The target is a bacterial lysozyme inhibitor LprI N-terminal domain-containing protein.

Target sequence: MTLDEAKAEGQRWLDYLDRQKEKSIAIQQLAADRRQGKCDADEGRRRLSAIDDRCSVTVYDGARLAEAVALLIRS

Starting antibody Fv, with VH and VL each numbered sequentially: VH: EVQLVESGGGLVQPGGSLRLSCAASGFTLQPYFMHWVRQAPGKGLEWVASIFALLSYTSYADSVKGRFTISADTSKNTAYLQMNSLRAEDTAVYYCARGPFDSSSSYNANYLDYWGQGTLVTVSS VL: DIQMTQSPSSLSASVGDRVTITCRASQSIGNNLAWYQQKPGSAPSLLIYSASTLQSGVPSRFSGSRSGTDFTLTISSLQPEDFATYYCQQTNLIAVPTFGQGTKVEIK

Every structure here, and every gain, loss or tie in binding, is a computational estimate rather than a measurement.

Q: VH L55, in CDR-H2, lies against target G10, W13 and L14. What is the impact of L55F on predicted binding strength?

A: Predicted binding strength increases, and L55F enters the baseline. The ring keeps G10 and W13, gives up L14 and reaches target L65, V69 and L72. It probably spans this hydrophobic patch between helices better than leucine does.

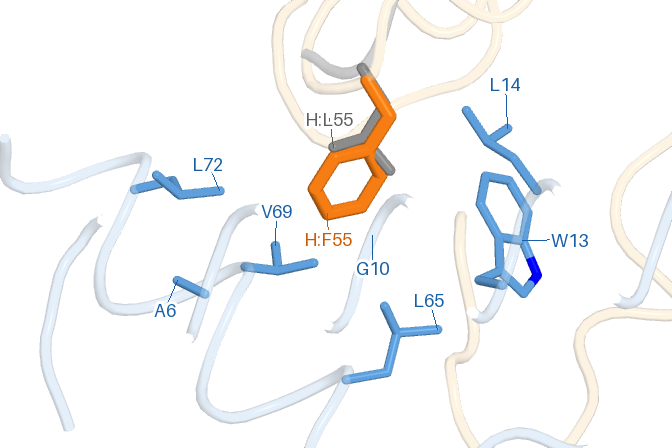
VH L55F near target G10, W13, L14, L65, V69 and L72, with the old side chain gray, the new one orange and target residues blue. Dashes in these pictures mark polar contacts in a single prediction; the description keeps to bonds found in a majority of the models.

Q: VL I94, in CDR-L3, rests against target Q20. Is I94G enhancing, neutral or detrimental for modelled affinity?

A: Strongly detrimental in the model, so the baseline stands. The complex can no longer be placed reliably. Glycine removes a side chain and adds backbone freedom, which may leave this loop poorly supported.

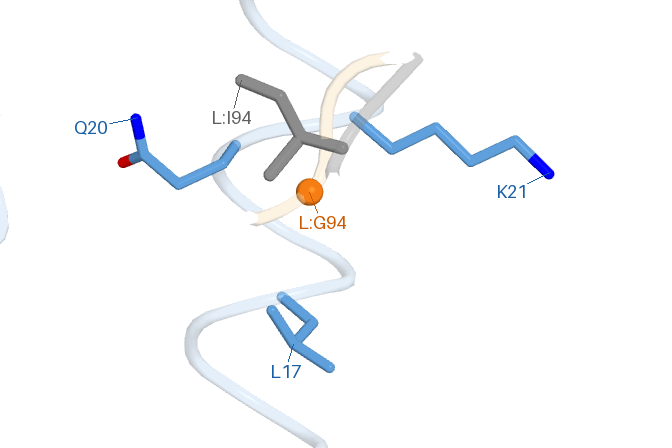
VL I94G beside target L17, Q20 and K21.

Q: VH S59, in CDR-H2, only grazes target K21. How does S59W alter the predicted interaction?

A: The predicted interaction is diminished, and the substitution is dropped. Tryptophan still only grazes K21. VH Y57 gains a hydrogen bond to target D18, but VH F55 loses target L65 and V69. The bulk seems to disturb useful packing while adding little of its own.

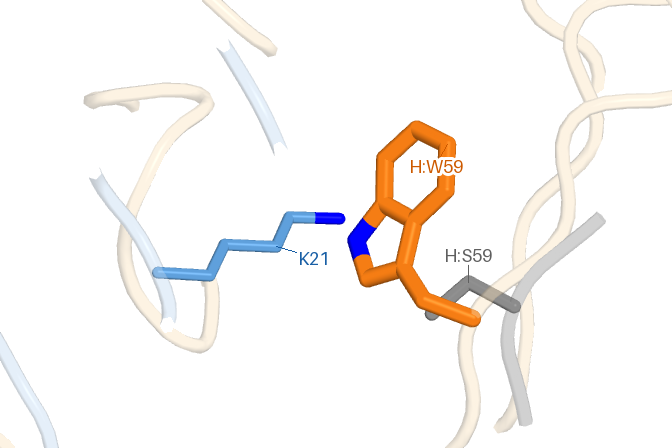
VH S59W beside target K21.

Q: VH P31, in CDR-H1, contacts target I73. How would you describe the expected impact of P31Y on binding?

A: Very negative, most likely, and proline stays. No dependable binding arrangement emerges, so there are no new contacts to explain the loss. Tyrosine may be too large here, or the loop may need proline's rigidity.

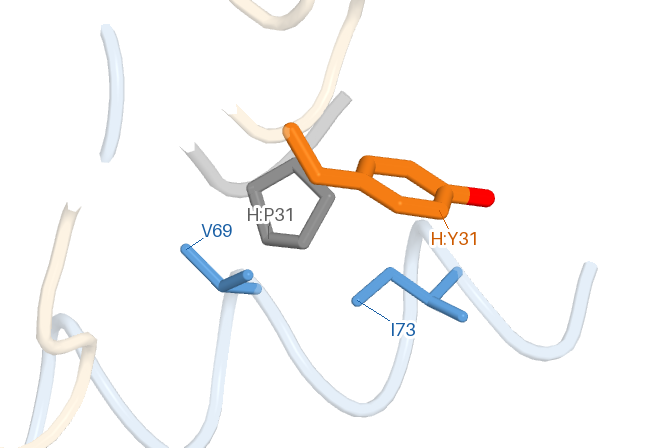
VH P31Y near target V69 and I73.

Q: VH Y57, in CDR-H2, covers target L14 and L17 and hydrogen-bonds to target K21. Is it true that Y57G would leave predicted binding unaffected?

A: No, predicted binding would drop sharply, so tyrosine stays. Glycine merely brushes L14. Losing both the ring's cover of the leucines and the hydroxyl's hydrogen bond probably accounts for the fall.

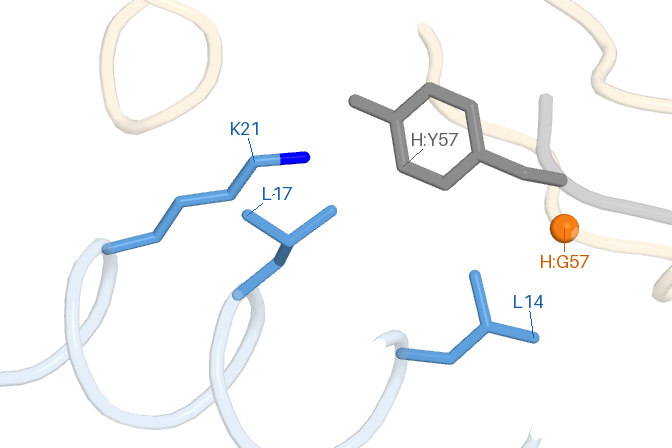
VH Y57G with target L14, L17 and K21.

Q: VL I94 still sits against target Q20. Does I94Q help or hurt in the model?

A: It hurts badly, and the baseline is unchanged. The model finds no trustworthy fit. Glutamine has failed like glycine, which suggests that the loop, as it now stands, needs isoleucine's branched, nonpolar shape.

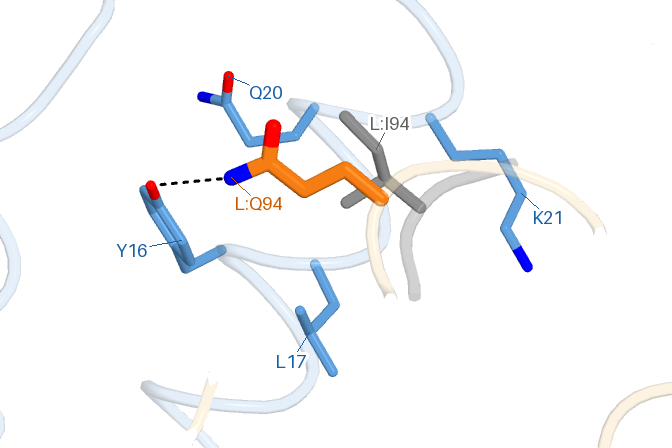
VL I94Q near target Y16, L17, Q20 and K21.

Q: VH F33, in CDR-H1, meets the ring of target W13. What does F33L do to predicted binding strength?

A: Predicted strength decreases greatly, and F33 is kept. The antibody's position on the target becomes uncertain. Leucine is hydrophobic too, but it lacks the flat aromatic face that probably suits tryptophan at this spot.

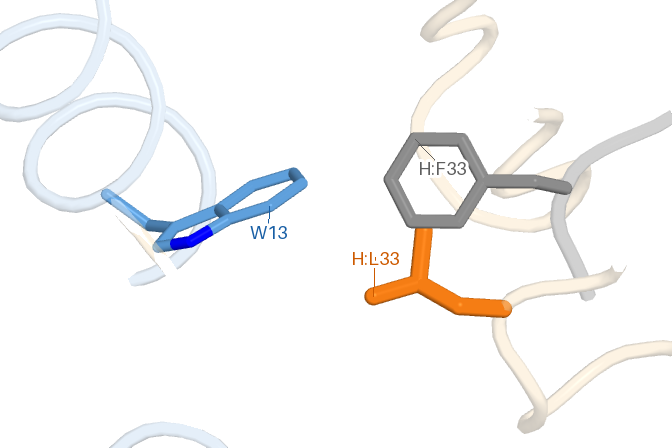
VH F33L beside target W13.

Q: In CDR-L3, VL I94 touches target Q20, while VL A95 makes no lasting contact. Is I94G together with A95P enhancing, neutral or detrimental for modelled affinity?

A: Enhancing in the model, and both join the baseline. G94 only skims target L17, Q20 and K21, while P95 settles against target Q20 and S24. VH Y107 gains packing and a backbone hydrogen bond with target W13, although VH Y57 loses its bond to K21.

Because I94G alone does so poorly, proline makes the difference here, perhaps by fixing the loop's shape and providing another foothold. Whether it would help without G94 is untested.

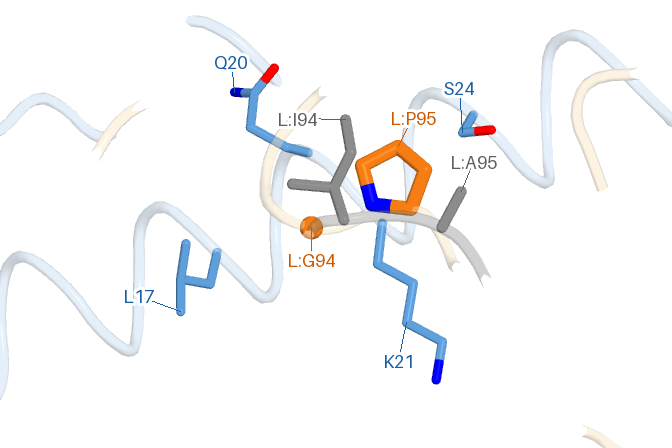
VL I94G and A95P with target L17, Q20, K21 and S24.

Q: VH F33 remains against target W13. How does F33Y alter the predicted interaction?

A: The predicted interaction is diminished, so phenylalanine stays. Tyrosine still meets W13, but VH Y107 loses its hold on that residue and VH F55 loses target V69, despite gains elsewhere. The hydroxyl may shift neighbouring side chains. Taken with F33L, this points to a preference for a plain aromatic ring.

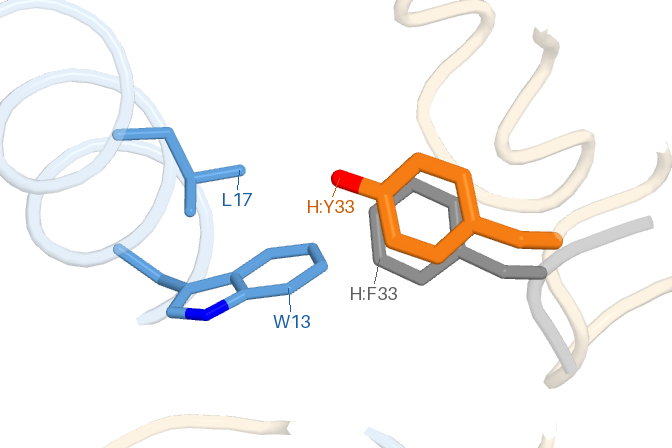
VH F33Y near target W13 and L17.

Q: VH S105, in CDR-H3, has no persistent contact with the target. How would you describe the expected impact of S105F on binding?

A: Positive, most likely, and the baseline takes it up. F105 lies against target W13, L65, A66 and V69 and forms a backbone hydrogen bond with target Y60. VH Y107 gives up W13 and L65. An idle serine has become a ring covering hydrophobic surface, which apparently outweighs that loss.

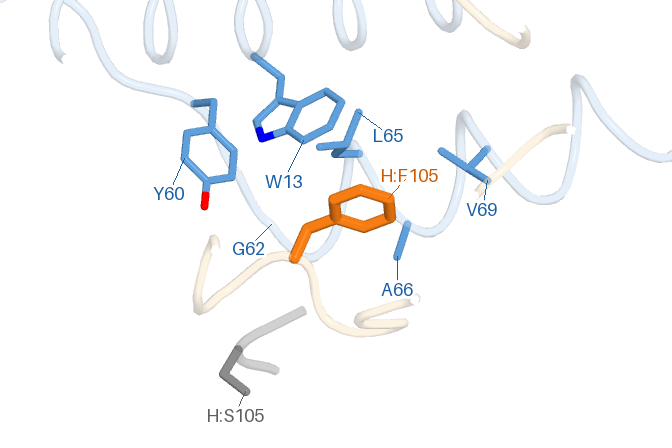
VH S105F with target W13, Y60, L65, A66 and V69, the old binder being laid onto the new pose.

Q: VH F105 now touches target W13, L65, A66 and V69, with a backbone hydrogen bond to target Y60. Is it true that F105G would leave predicted binding unaffected?

A: No, predicted binding would drop, and F105 remains. Glycine just skims target G62 and A66. VH Y107 returns to W13 and L65 but does not make up the difference. Both small residues trail phenylalanine, supporting the idea that the ring supplies the benefit.

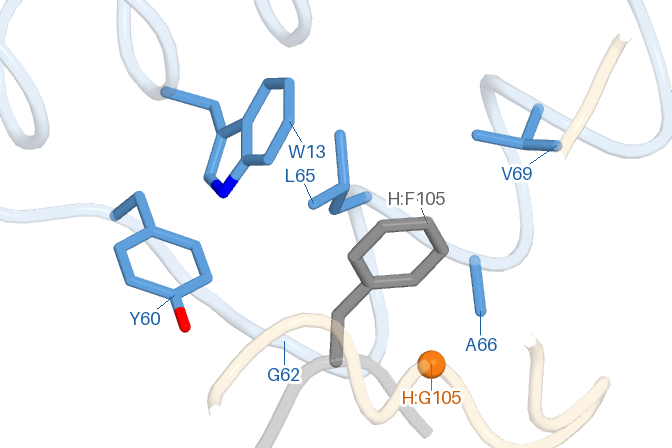
VH F105G with target W13, Y60, G62, L65, A66 and V69.

Q: VH S106, in CDR-H3, brushes target Y60, and VL L93, in CDR-L3, contacts target L17. Does combining VH S106E with VL L93F help or hurt in the model?

A: It hurts considerably, and neither is kept. E106 finds no stable partner, and F93 simply retains L17. Meanwhile VH F105 loses target W13 and VL P95 loses target K21. An unpaired charge or a crowding ring could be responsible, but this round cannot separate them.

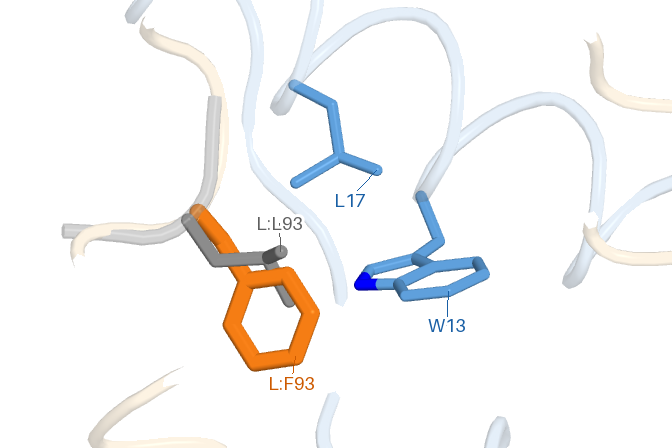
VL L93F near target W13 and L17.

Q: VL G94 makes only glancing contact with target L17, Q20 and K21. What is the impact of G94Q on predicted binding strength?

A: Predicted strength is essentially unaffected, so the baseline keeps glycine. Glutamine engages all three residues, but VH F105 loses target W13, L65 and its hydrogen bond to target Y60, perhaps cancelling the gain. Glycine and glutamine both fail beside VL A95 and are both tolerated beside P95, so proline seems to make position 94 more forgiving.

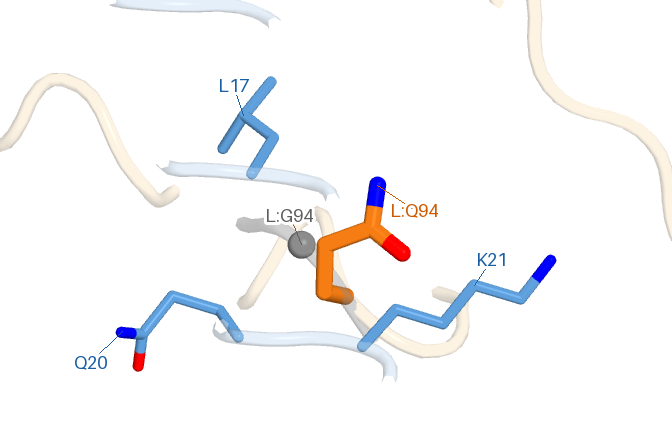
VL G94Q with target L17, Q20 and K21.

Q: VH F55 spans target G10, W13, L14, L65, V69 and L72, while VL P95 meets target Q20, K21 and S24. Is VH F55L with VL P95G enhancing, neutral or detrimental for modelled affinity?

A: Severely detrimental in the model, and both are discarded. No credible docking remains. The pair removes a well-placed ring and leaves consecutive glycines in CDR-L3, probably loosening it. Earlier rounds suggest both matter, though their shares are unknown.

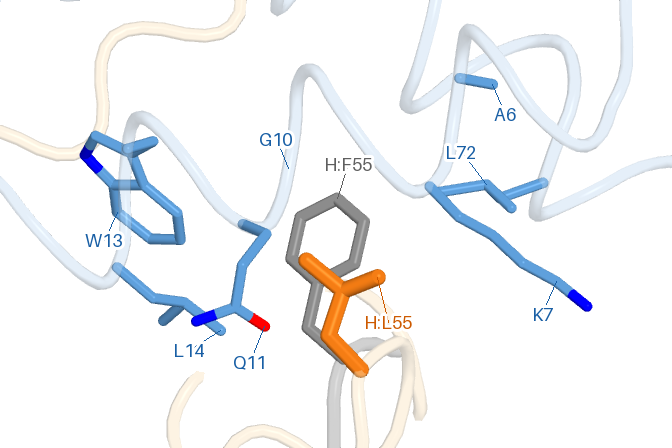
VH F55L near target G10, W13, L14 and L72.

Q: VH L54, in CDR-H2, contacts target V69 and L72, and VH S106 lightly touches target Y60. How do L54I and S106F together alter the predicted interaction?

A: The predicted interaction is diminished, and the baseline holds. I54 adds target I73, and F106 reaches target W13, L65 and A66. However, VH F105 loses L65, A66 and its hydrogen bond to Y60. The adjacent rings may compete for one patch, although L54I could also contribute.

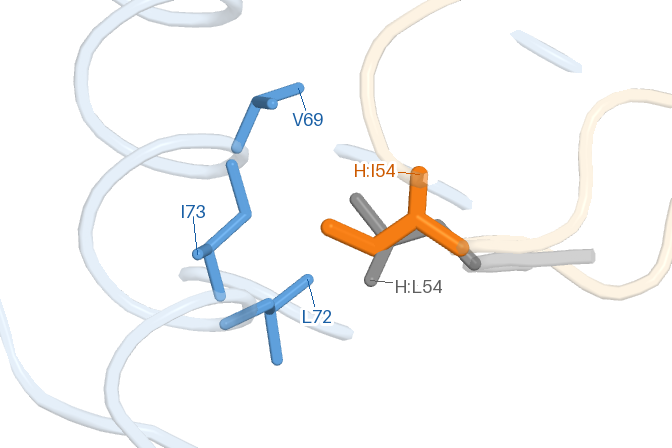
VH L54I with target V69, L72 and I73.

Q: VH F52, in CDR-H2, leans on target W13, while VL G30, in CDR-L1, has no regular contact. How would you describe the expected impact of VH F52L with VL G30N on binding?

A: Positive, most likely, and both enter the baseline. L52 keeps W13, and N30 makes no steady contact. VH F101 gains target I73, while VH F105 trades W13 and its bond to target Y60 for target A70 and I73. VH F55 loses target L65. CDR-H3 may sit better along this helix, but the contacts do not show which substitution is responsible.

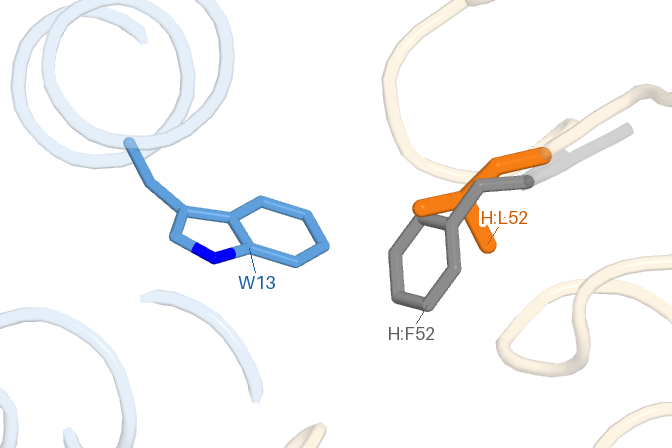
VH F52L beside target W13.

Q: VH F55 covers target G10, W13, L14, V69 and L72, and VL P95 rests against target Q20 and S24. Is it true that VH F55S with VL P95S would leave predicted binding unaffected?

A: No, predicted binding would drop steeply, and neither is adopted. The model cannot settle on a reliable complex. Small, polar serine probably replaces neither the ring's hydrophobic cover nor proline's constraint, though the two effects are again inseparable.

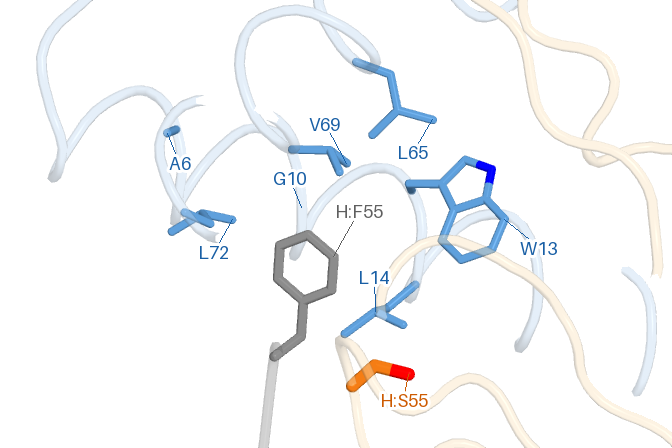
VH F55S near target G10, W13, L14, V69 and L72.

The best design overall carries VH F52L, L55F and S105F with VL G30N, I94G and A95P. It is predicted to bind far better than the start, through a confidently modelled interface.

Its sequence: VH: EVQLVESGGGLVQPGGSLRLSCAASGFTLQPYFMHWVRQAPGKGLEWVASILALFSYTSYADSVKGRFTISADTSKNTAYLQMNSLRAEDTAVYYCARGPFDSSFSYNANYLDYWGQGTLVTVSS VL: DIQMTQSPSSLSASVGDRVTITCRASQSINNNLAWYQQKPGSAPSLLIYSASTLQSGVPSRFSGSRSGTDFTLTISSLQPEDFATYYCQQTNLGPVPTFGQGTKVEIK

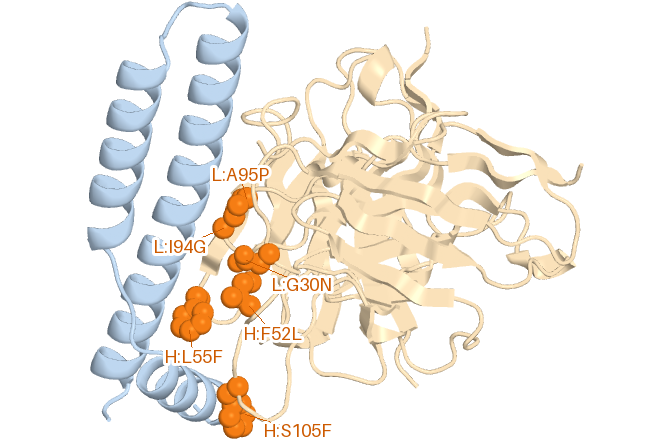
The whole final complex, with the target pale blue, the binder pale orange and side chains that differ from the start as orange spheres.

For this target, the predictions favor hydrophobic cover of the helical face around W13, L14, V69, L72 and I73. They favor phenylalanine at VH 55 to bridge the helices, at VH 33 against target W13, and at VH 105 along target A66, V69, A70 and I73. VH Y57 covers target L14, and VH P31, L54 and F101 gather around target I73. Leucine serves at VH 52, at least alongside VL N30. At the more polar edge, they favor proline at VL 95 against target Q20 and S24, with either glycine or glutamine preceding it.

The predictions discourage stripping the rings from VH 33, 57 or 105, adding a hydroxyl at VH 33, and placing bulky aromatics at VH 31 or 59. Replacing VL I94 without the neighbouring proline also fares poorly, as do the pairs that alter VH S106 or remove both VH F55 and VL P95. Added bulk is favored where it reaches hydrophobic surface at little cost to the rings already there.